# Side-chain requirements of a minibinder for a DUF6438 domain-containing protein

## The starting design and its pose

The starting design is an 80-residue minibinder that lays its third strand against loops of a DUF6438 domain-containing protein from the Chryseobacterium group. Every structure described here, and every gain, loss or lack of effect, is computed rather than measured.

Target sequence, possibly one domain of the protein: MKYLIAFTAAFLLFSCAPKNQSKYSKIEYSAGACYGFCPIFKVTINSDRTAIIEAESNTFTKSNTKGGSGDSREGTFKTVLKEADYNNLVMLINQLNVSSLKNKYGNQNVTDLPTSTLAITMIGGNTKTIEDYGKRGTPELRKVYDVMEALPKTQNWIKISN

Starting binder sequence: MSDKIRDIRPEIVFDPEYGDHYRLTLYVYFKGNVDEEERKYRKEHLDEFREIGDKILKKHGFDPKKVFEIIELDPESELQ

Binder residues Glu69, Ile71 and Leu73 form backbone-to-backbone hydrogen bonds with target Tyr35, Thr111 and Asn109, respectively. Among the strand's side chains, Phe68 covers target Cys34, Tyr35 and Gly36, Ile70 lies against target Asp112 and Leu113, and Glu72 meets target Val110. Glu69 forms a salt bridge with target Lys66, which also hydrogen-bonds to the binder backbone at Pro64 and Val67.

From the binder's first helix, Leu46 touches target Thr111, while Arg50 rests on target Tyr35 and pairs with Asp112. A binder loop places Tyr18 against target Leu113, Pro114, Gly134 and Lys135, and His21 against target Phe37.

Each step applies changes chosen by a script to the reference, meaning the best design so far, and is judged against it.

## The third strand and the loop beside Tyr18

In step 1, D74K is predicted to improve binding, and the variant becomes the reference. Neither aspartate nor lysine holds a steady target contact from this strand position. Elsewhere, binder Arg39 gains contact with target Gln108 and a hydrogen bond to Asn109, and binder Arg42 replaces Leu46 against target Thr111. The charge reversal may therefore act indirectly, through the way the helix settles.

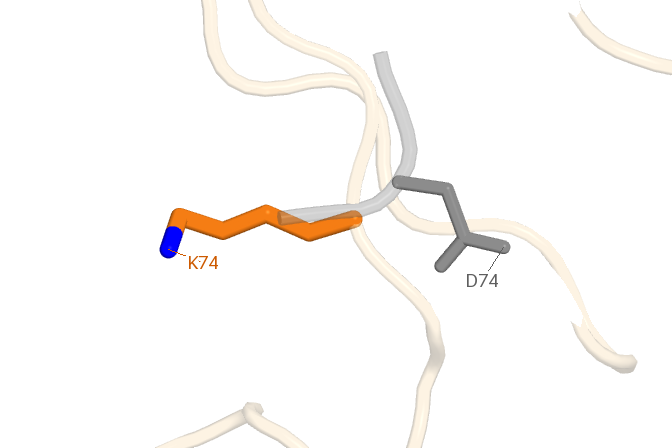
D74K, with the old side chain in gray and the new in orange; target residues, blue in these close-ups, are too distant to be drawn here. Throughout, dashed lines are the polar contacts of just the one model drawn; the discussion ignores those that don't recur across predictions.

Step 2 makes I70E, and the modelled interface deteriorates sharply. In the reference, Ile70 lies against target Val110, Asp112 and Leu113, whereas glutamate retains only Val110. Binder His21 also loses target Phe37. A carboxylate is probably ill suited to a site lined by aliphatic side chains and an aspartate, since it would have to shed water beside a like charge. Ile70 stays.

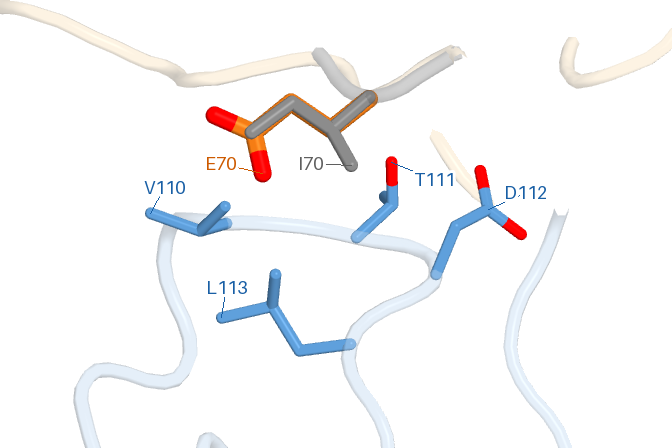
I70E beside target Val110, Thr111, Asp112 and Leu113.

With E17Q in step 3, predicted binding is essentially unchanged. The loop glutamate forms salt bridges with target Arg136 and Arg142, and the neutral glutamine exchanges these for a hydrogen bond to the backbone of target Lys135. The new bond may compensate, or the ion pairs may contribute little net energy. The reference keeps Glu17.

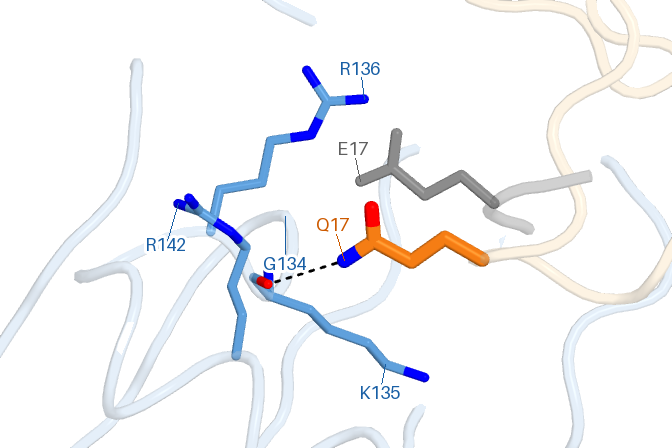
E17Q with target Gly134, Lys135, Arg136 and Arg142.

## Around target Tyr35 and Lys66

The step 4 pair, E69N/E72D, is expected to hurt and is not kept. Asn69 preserves the backbone bond and packing with target Tyr35, but offers target Lys66 a neutral hydrogen bond in place of a salt bridge. Asp72 still meets target Val110. The lost charge pairing is the likelier cause, although the step does not separate the changes.

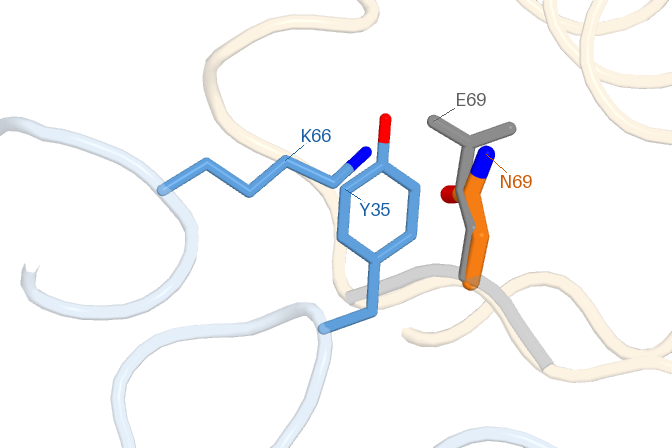
E69N with target Tyr35 and Lys66.

Step 5 combines R50S/V67M, and predicted binding is reduced, so neither change is retained. Serine on the helix loses the salt bridge to target Asp112 and only grazes Tyr35, while binder Ile70 loses target Val110. Met67 keeps the loop's hydrogen bond to target Lys66, which uses the binder backbone and needs no particular side chain. The contacts point to the missing arginine without proving it responsible.

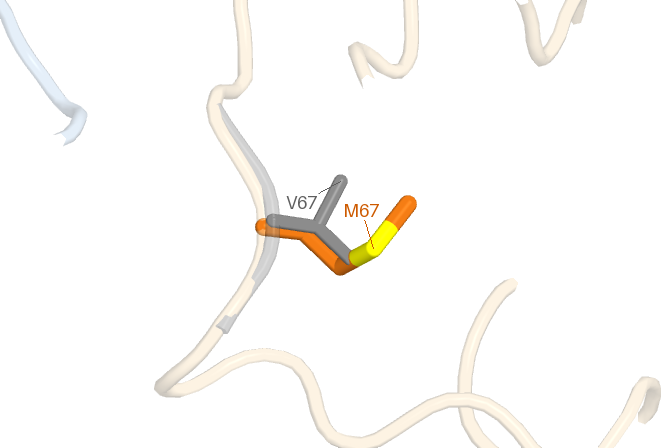
V67M, with no target residue near enough to be drawn.

R9K/E69Y, in step 6, is predicted to impair binding and is set aside. Position 9, on the first strand, has no steady target contact with either residue. Tyr69 maintains the backbone bond and packing with target Tyr35 but cannot form the salt bridge to Lys66. Its neighbours also lose contacts, Phe68 with target Leu113 and Ile70 with target Asp112, which suggests that the bulky ring may disturb the strand.

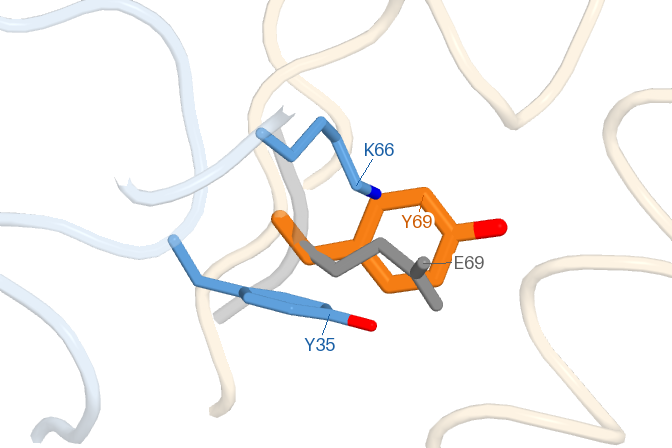
E69Y next to target Tyr35 and Lys66.

## The first helix and the centre of the strand

In step 7, Y41F/R42V is expected to help, and both changes join Lys74 in the reference. Helix position 41 makes no steady target contact before or after. Arg42 hydrogen-bonds to the backbone of target Gln108 and Asn109 and lies against Thr111, whereas valine merely brushes Thr111. Elsewhere, the backbone of binder Glu17 gains a hydrogen bond to target Arg142, and binder Phe68 loses target Leu113. These contacts do not readily explain the gain, and neither change can be credited alone.

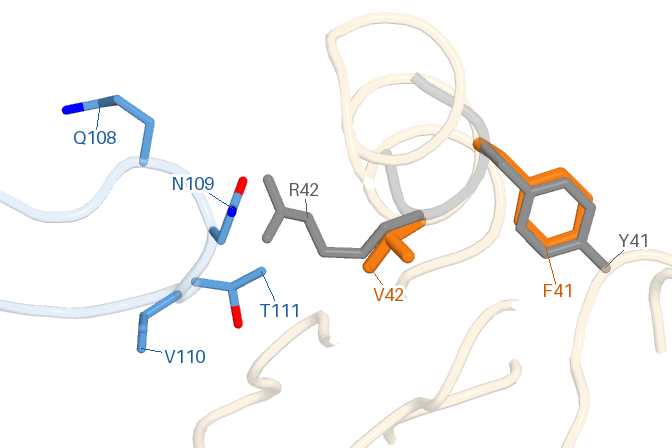
Y41F/R42V with target Gln108, Asn109, Val110 and Thr111.

Step 8 introduces F68I/E69L, which greatly reduces predicted binding and is discarded. Ile68 keeps target Gly36 but loses Cys34 and Tyr35. Leu69 has only glancing contacts, lacking both the backbone bond to target Tyr35 and the salt bridge to Lys66. The losses extend to the binder loop, where Tyr18 no longer rests against target Leu113 and Gly134, and Glu17 loses its backbone bond to target Arg142. Together, the changes appear to unseat this part of the strand.

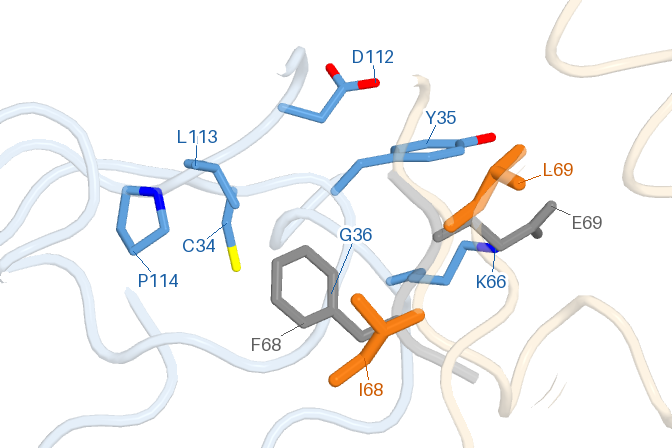
F68I/E69L among target Cys34, Tyr35, Gly36, Lys66, Asp112, Leu113 and Pro114.

Step 9 tests E69R alone, and the modelled interface deteriorates. Arginine retains the backbone bond and packing with target Tyr35 but brings a positive charge close to target Lys66. A new backbone bond between binder Lys65 and target Lys66 is evidently not enough to compensate. This single change shows that position 69 matters in its own right, probably through charge complementarity, and Glu69 remains.

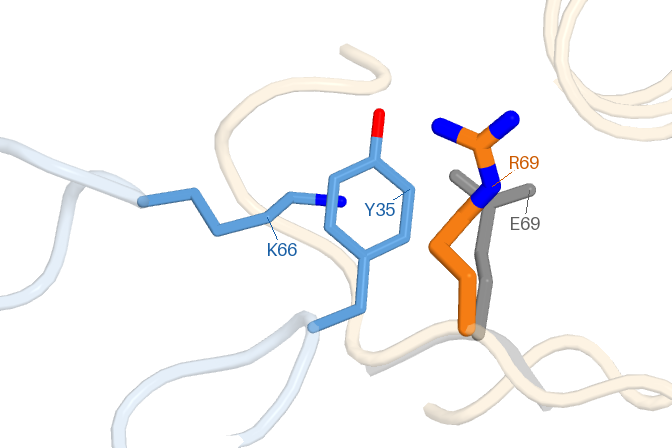
E69R with target Tyr35 and Lys66.

R39Q, in step 10, leaves predicted binding about the same and is not adopted. From the helix, glutamine reproduces arginine's contact with target Gln108 and its hydrogen bond to Asn109, while binder Lys65 gains contact with target Thr65 and a backbone bond with Lys66. A long polar side chain seems sufficient at position 39, as its partners are uncharged.

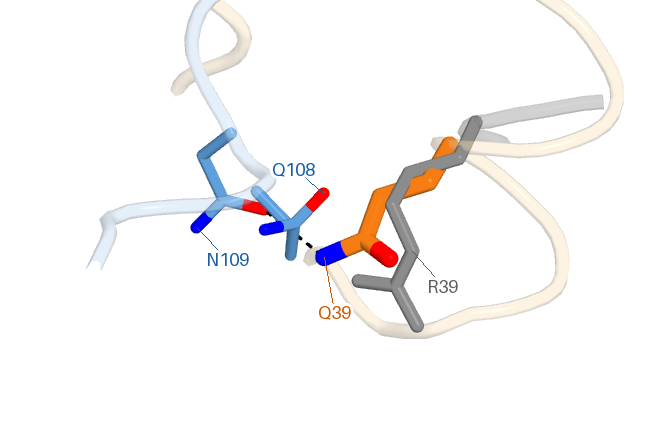
R39Q beside target Gln108 and Asn109.

## The strand between target Tyr35 and Asn109

In step 11, E69R/L73I is predicted to impair binding, and the reference stands. Ile73 matches leucine in both its backbone bond and its packing with target Asn109. Arg69 again puts a like charge beside target Lys66, and binder Lys65 again gains its backbone bond. Since E69R is unfavorable alone, it could account for this result.

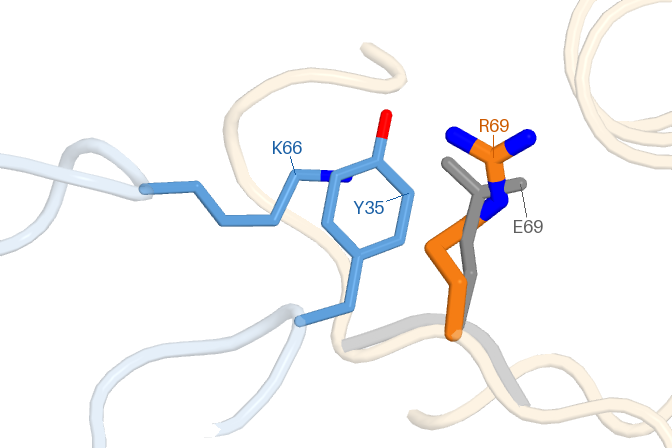
The E69R change of this pair, with target Tyr35 and Lys66.

Step 12 reverses a strand charge with E72K, and predicted binding is effectively unchanged. Lysine lies against target Val110 as glutamate does, although binder Glu17 loses its backbone bond to target Arg142. The contact with valine plausibly uses the methylene groups common to both side chains, leaving the terminal charge unimportant. Glu72 is retained.

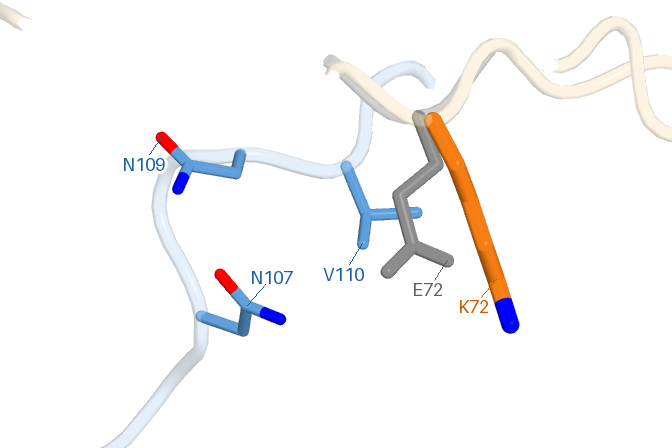
E72K with target Asn107, Asn109 and Val110.

E69D/E72A, in step 13, is expected to hurt and is not carried forward. Asp69 keeps the interactions with target Tyr35 and the salt bridge to Lys66, while Ala72 only skims target Asn109 and Val110. Lost packing at position 72 may be responsible, or the shorter aspartate may form its salt bridge with poorer geometry. Preserving the charge at position 69 is not enough in this combination.

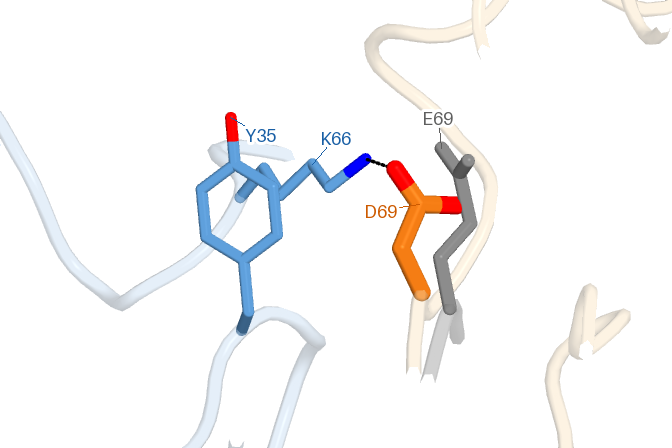
E69D beside target Tyr35 and Lys66.

## Helix and strand around target Tyr35 and Asp112

Step 14 makes V34I/R50K, which reduces predicted binding and is dropped. In a binder loop, Ile34 turns a marginal contact with target Asn109 into a fuller one. Lys50 keeps arginine's contact with target Tyr35 and its salt bridge to Asp112. Binder Phe68 gains target Asp112 and Leu113, but binder Glu69 loses its packing against Tyr35. The contacts give no clear explanation, though arginine's flat guanidinium group may organize this region better than lysine's amine.

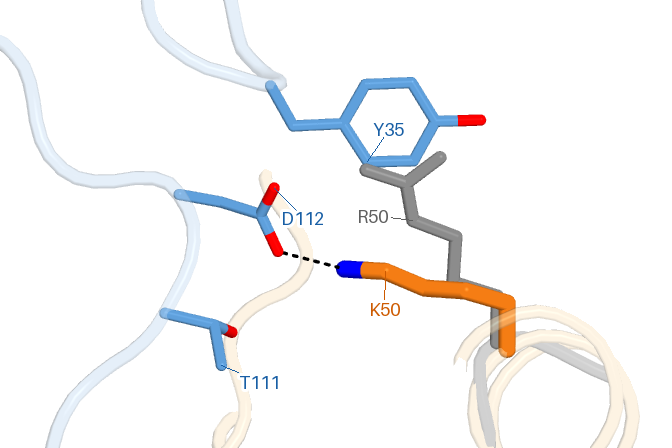
R50K with target Tyr35, Thr111 and Asp112.

With V67I/F68L in step 15, the modelled interface deteriorates severely, so the reference is kept. Ile67 preserves the backbone hydrogen bond to target Lys66, and Leu68 holds target Tyr35 and Gly36 but loses Cys34. As in step 8, a large loss accompanies an aliphatic replacement of Phe68. A broad, flat ring probably covers this loop better, although neither step changes position 68 alone.

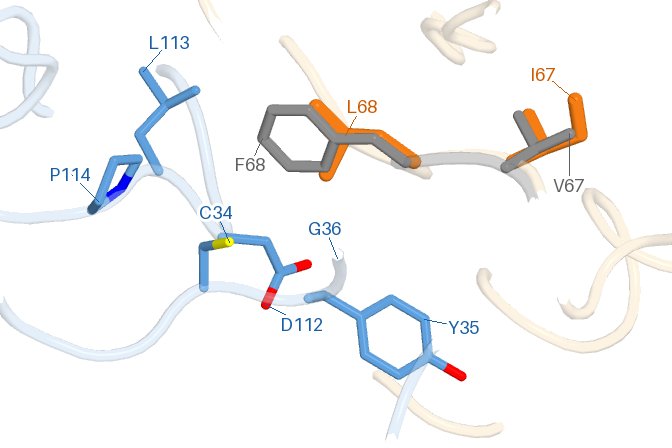
V67I/F68L with target Cys34, Tyr35, Gly36, Asp112, Leu113 and Pro114.

Step 16, L46P/E72P, is predicted to impair binding greatly and is rejected. In the reference, Leu46 lightly touches target Asp112 and Glu72 rests on target Val110. The variant cannot be placed reliably on the target, so its contacts are unknown. Proline lacks an amide hydrogen and restricts the backbone, and it could distort the helix, the strand or both.

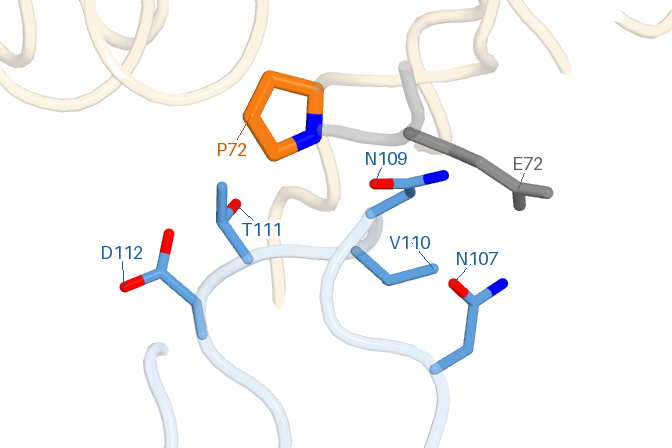
E72P, with the variant laid onto the earlier design's pose, near target Asn107, Asn109, Val110, Thr111 and Asp112.

In step 17, V42L/R50L sharply reduces predicted binding and is not adopted. Leu42, like valine, scarcely reaches target Thr111. Leu50 still lies against target Tyr35 but cannot pair with Asp112, and binder Glu17 loses its backbone bond to target Arg142. A nonpolar residue beside the unpaired aspartate is a plausible cause, though a contribution from Leu42 cannot be excluded.

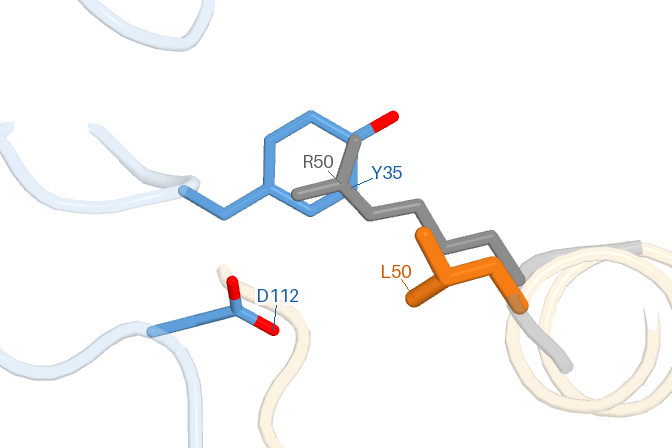
R50L with target Tyr35 and Asp112.

## The interface as a whole

The best design is the reference established in step 7, carrying Y41F/R42V/D74K. Its predicted binding is much improved over the start, and its interface is modelled with confidence. None of the new side chains makes a firm target contact, so their benefit is presumably indirect.

Final binder sequence: MSDKIRDIRPEIVFDPEYGDHYRLTLYVYFKGNVDEEERKFVKEHLDEFREIGDKILKKHGFDPKKVFEIIELKPESELQ

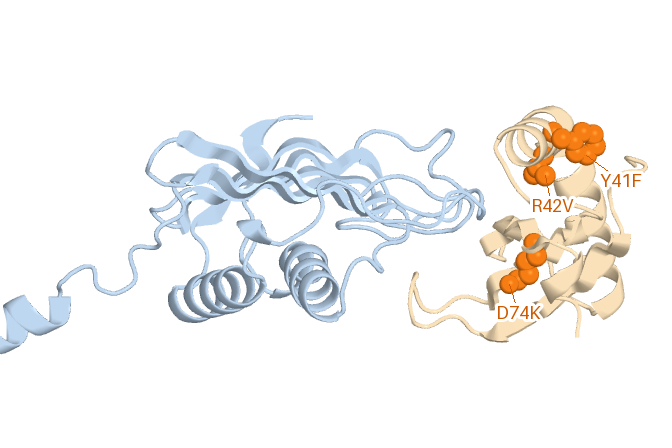
The whole final complex, with the target in pale blue, the binder in pale orange and the side chains changed by Y41F/R42V/D74K as orange spheres.

The predictions favor a binder whose strand pairs with the backbone of target Tyr35, Thr111 and Asn109 through positions 69, 71 and 73. Single changes give the clearest support for hydrophobic isoleucine at binder position 70 and for glutamate at 69, opposite target Lys66. Paired changes suggest an aromatic ring at 68, over target Cys34 to Gly36, and arginine at 50, against target Tyr35 and Asp112. Binder Tyr18, His21 and Ile71 also contribute contacts, but their alternatives are untested.

There is more freedom at binder positions 17 and 39, which accept glutamine, and at 72, where a long side chain of either charge serves. The predictions also favor keeping Lys74 and the Phe41/Val42 pair. They argue against an acid at 70 or a positive charge at 69 and, less directly, against other replacements of Glu69, aliphatic residues at 68, substitutes for Arg50, and proline in the helix or strand that faces the target.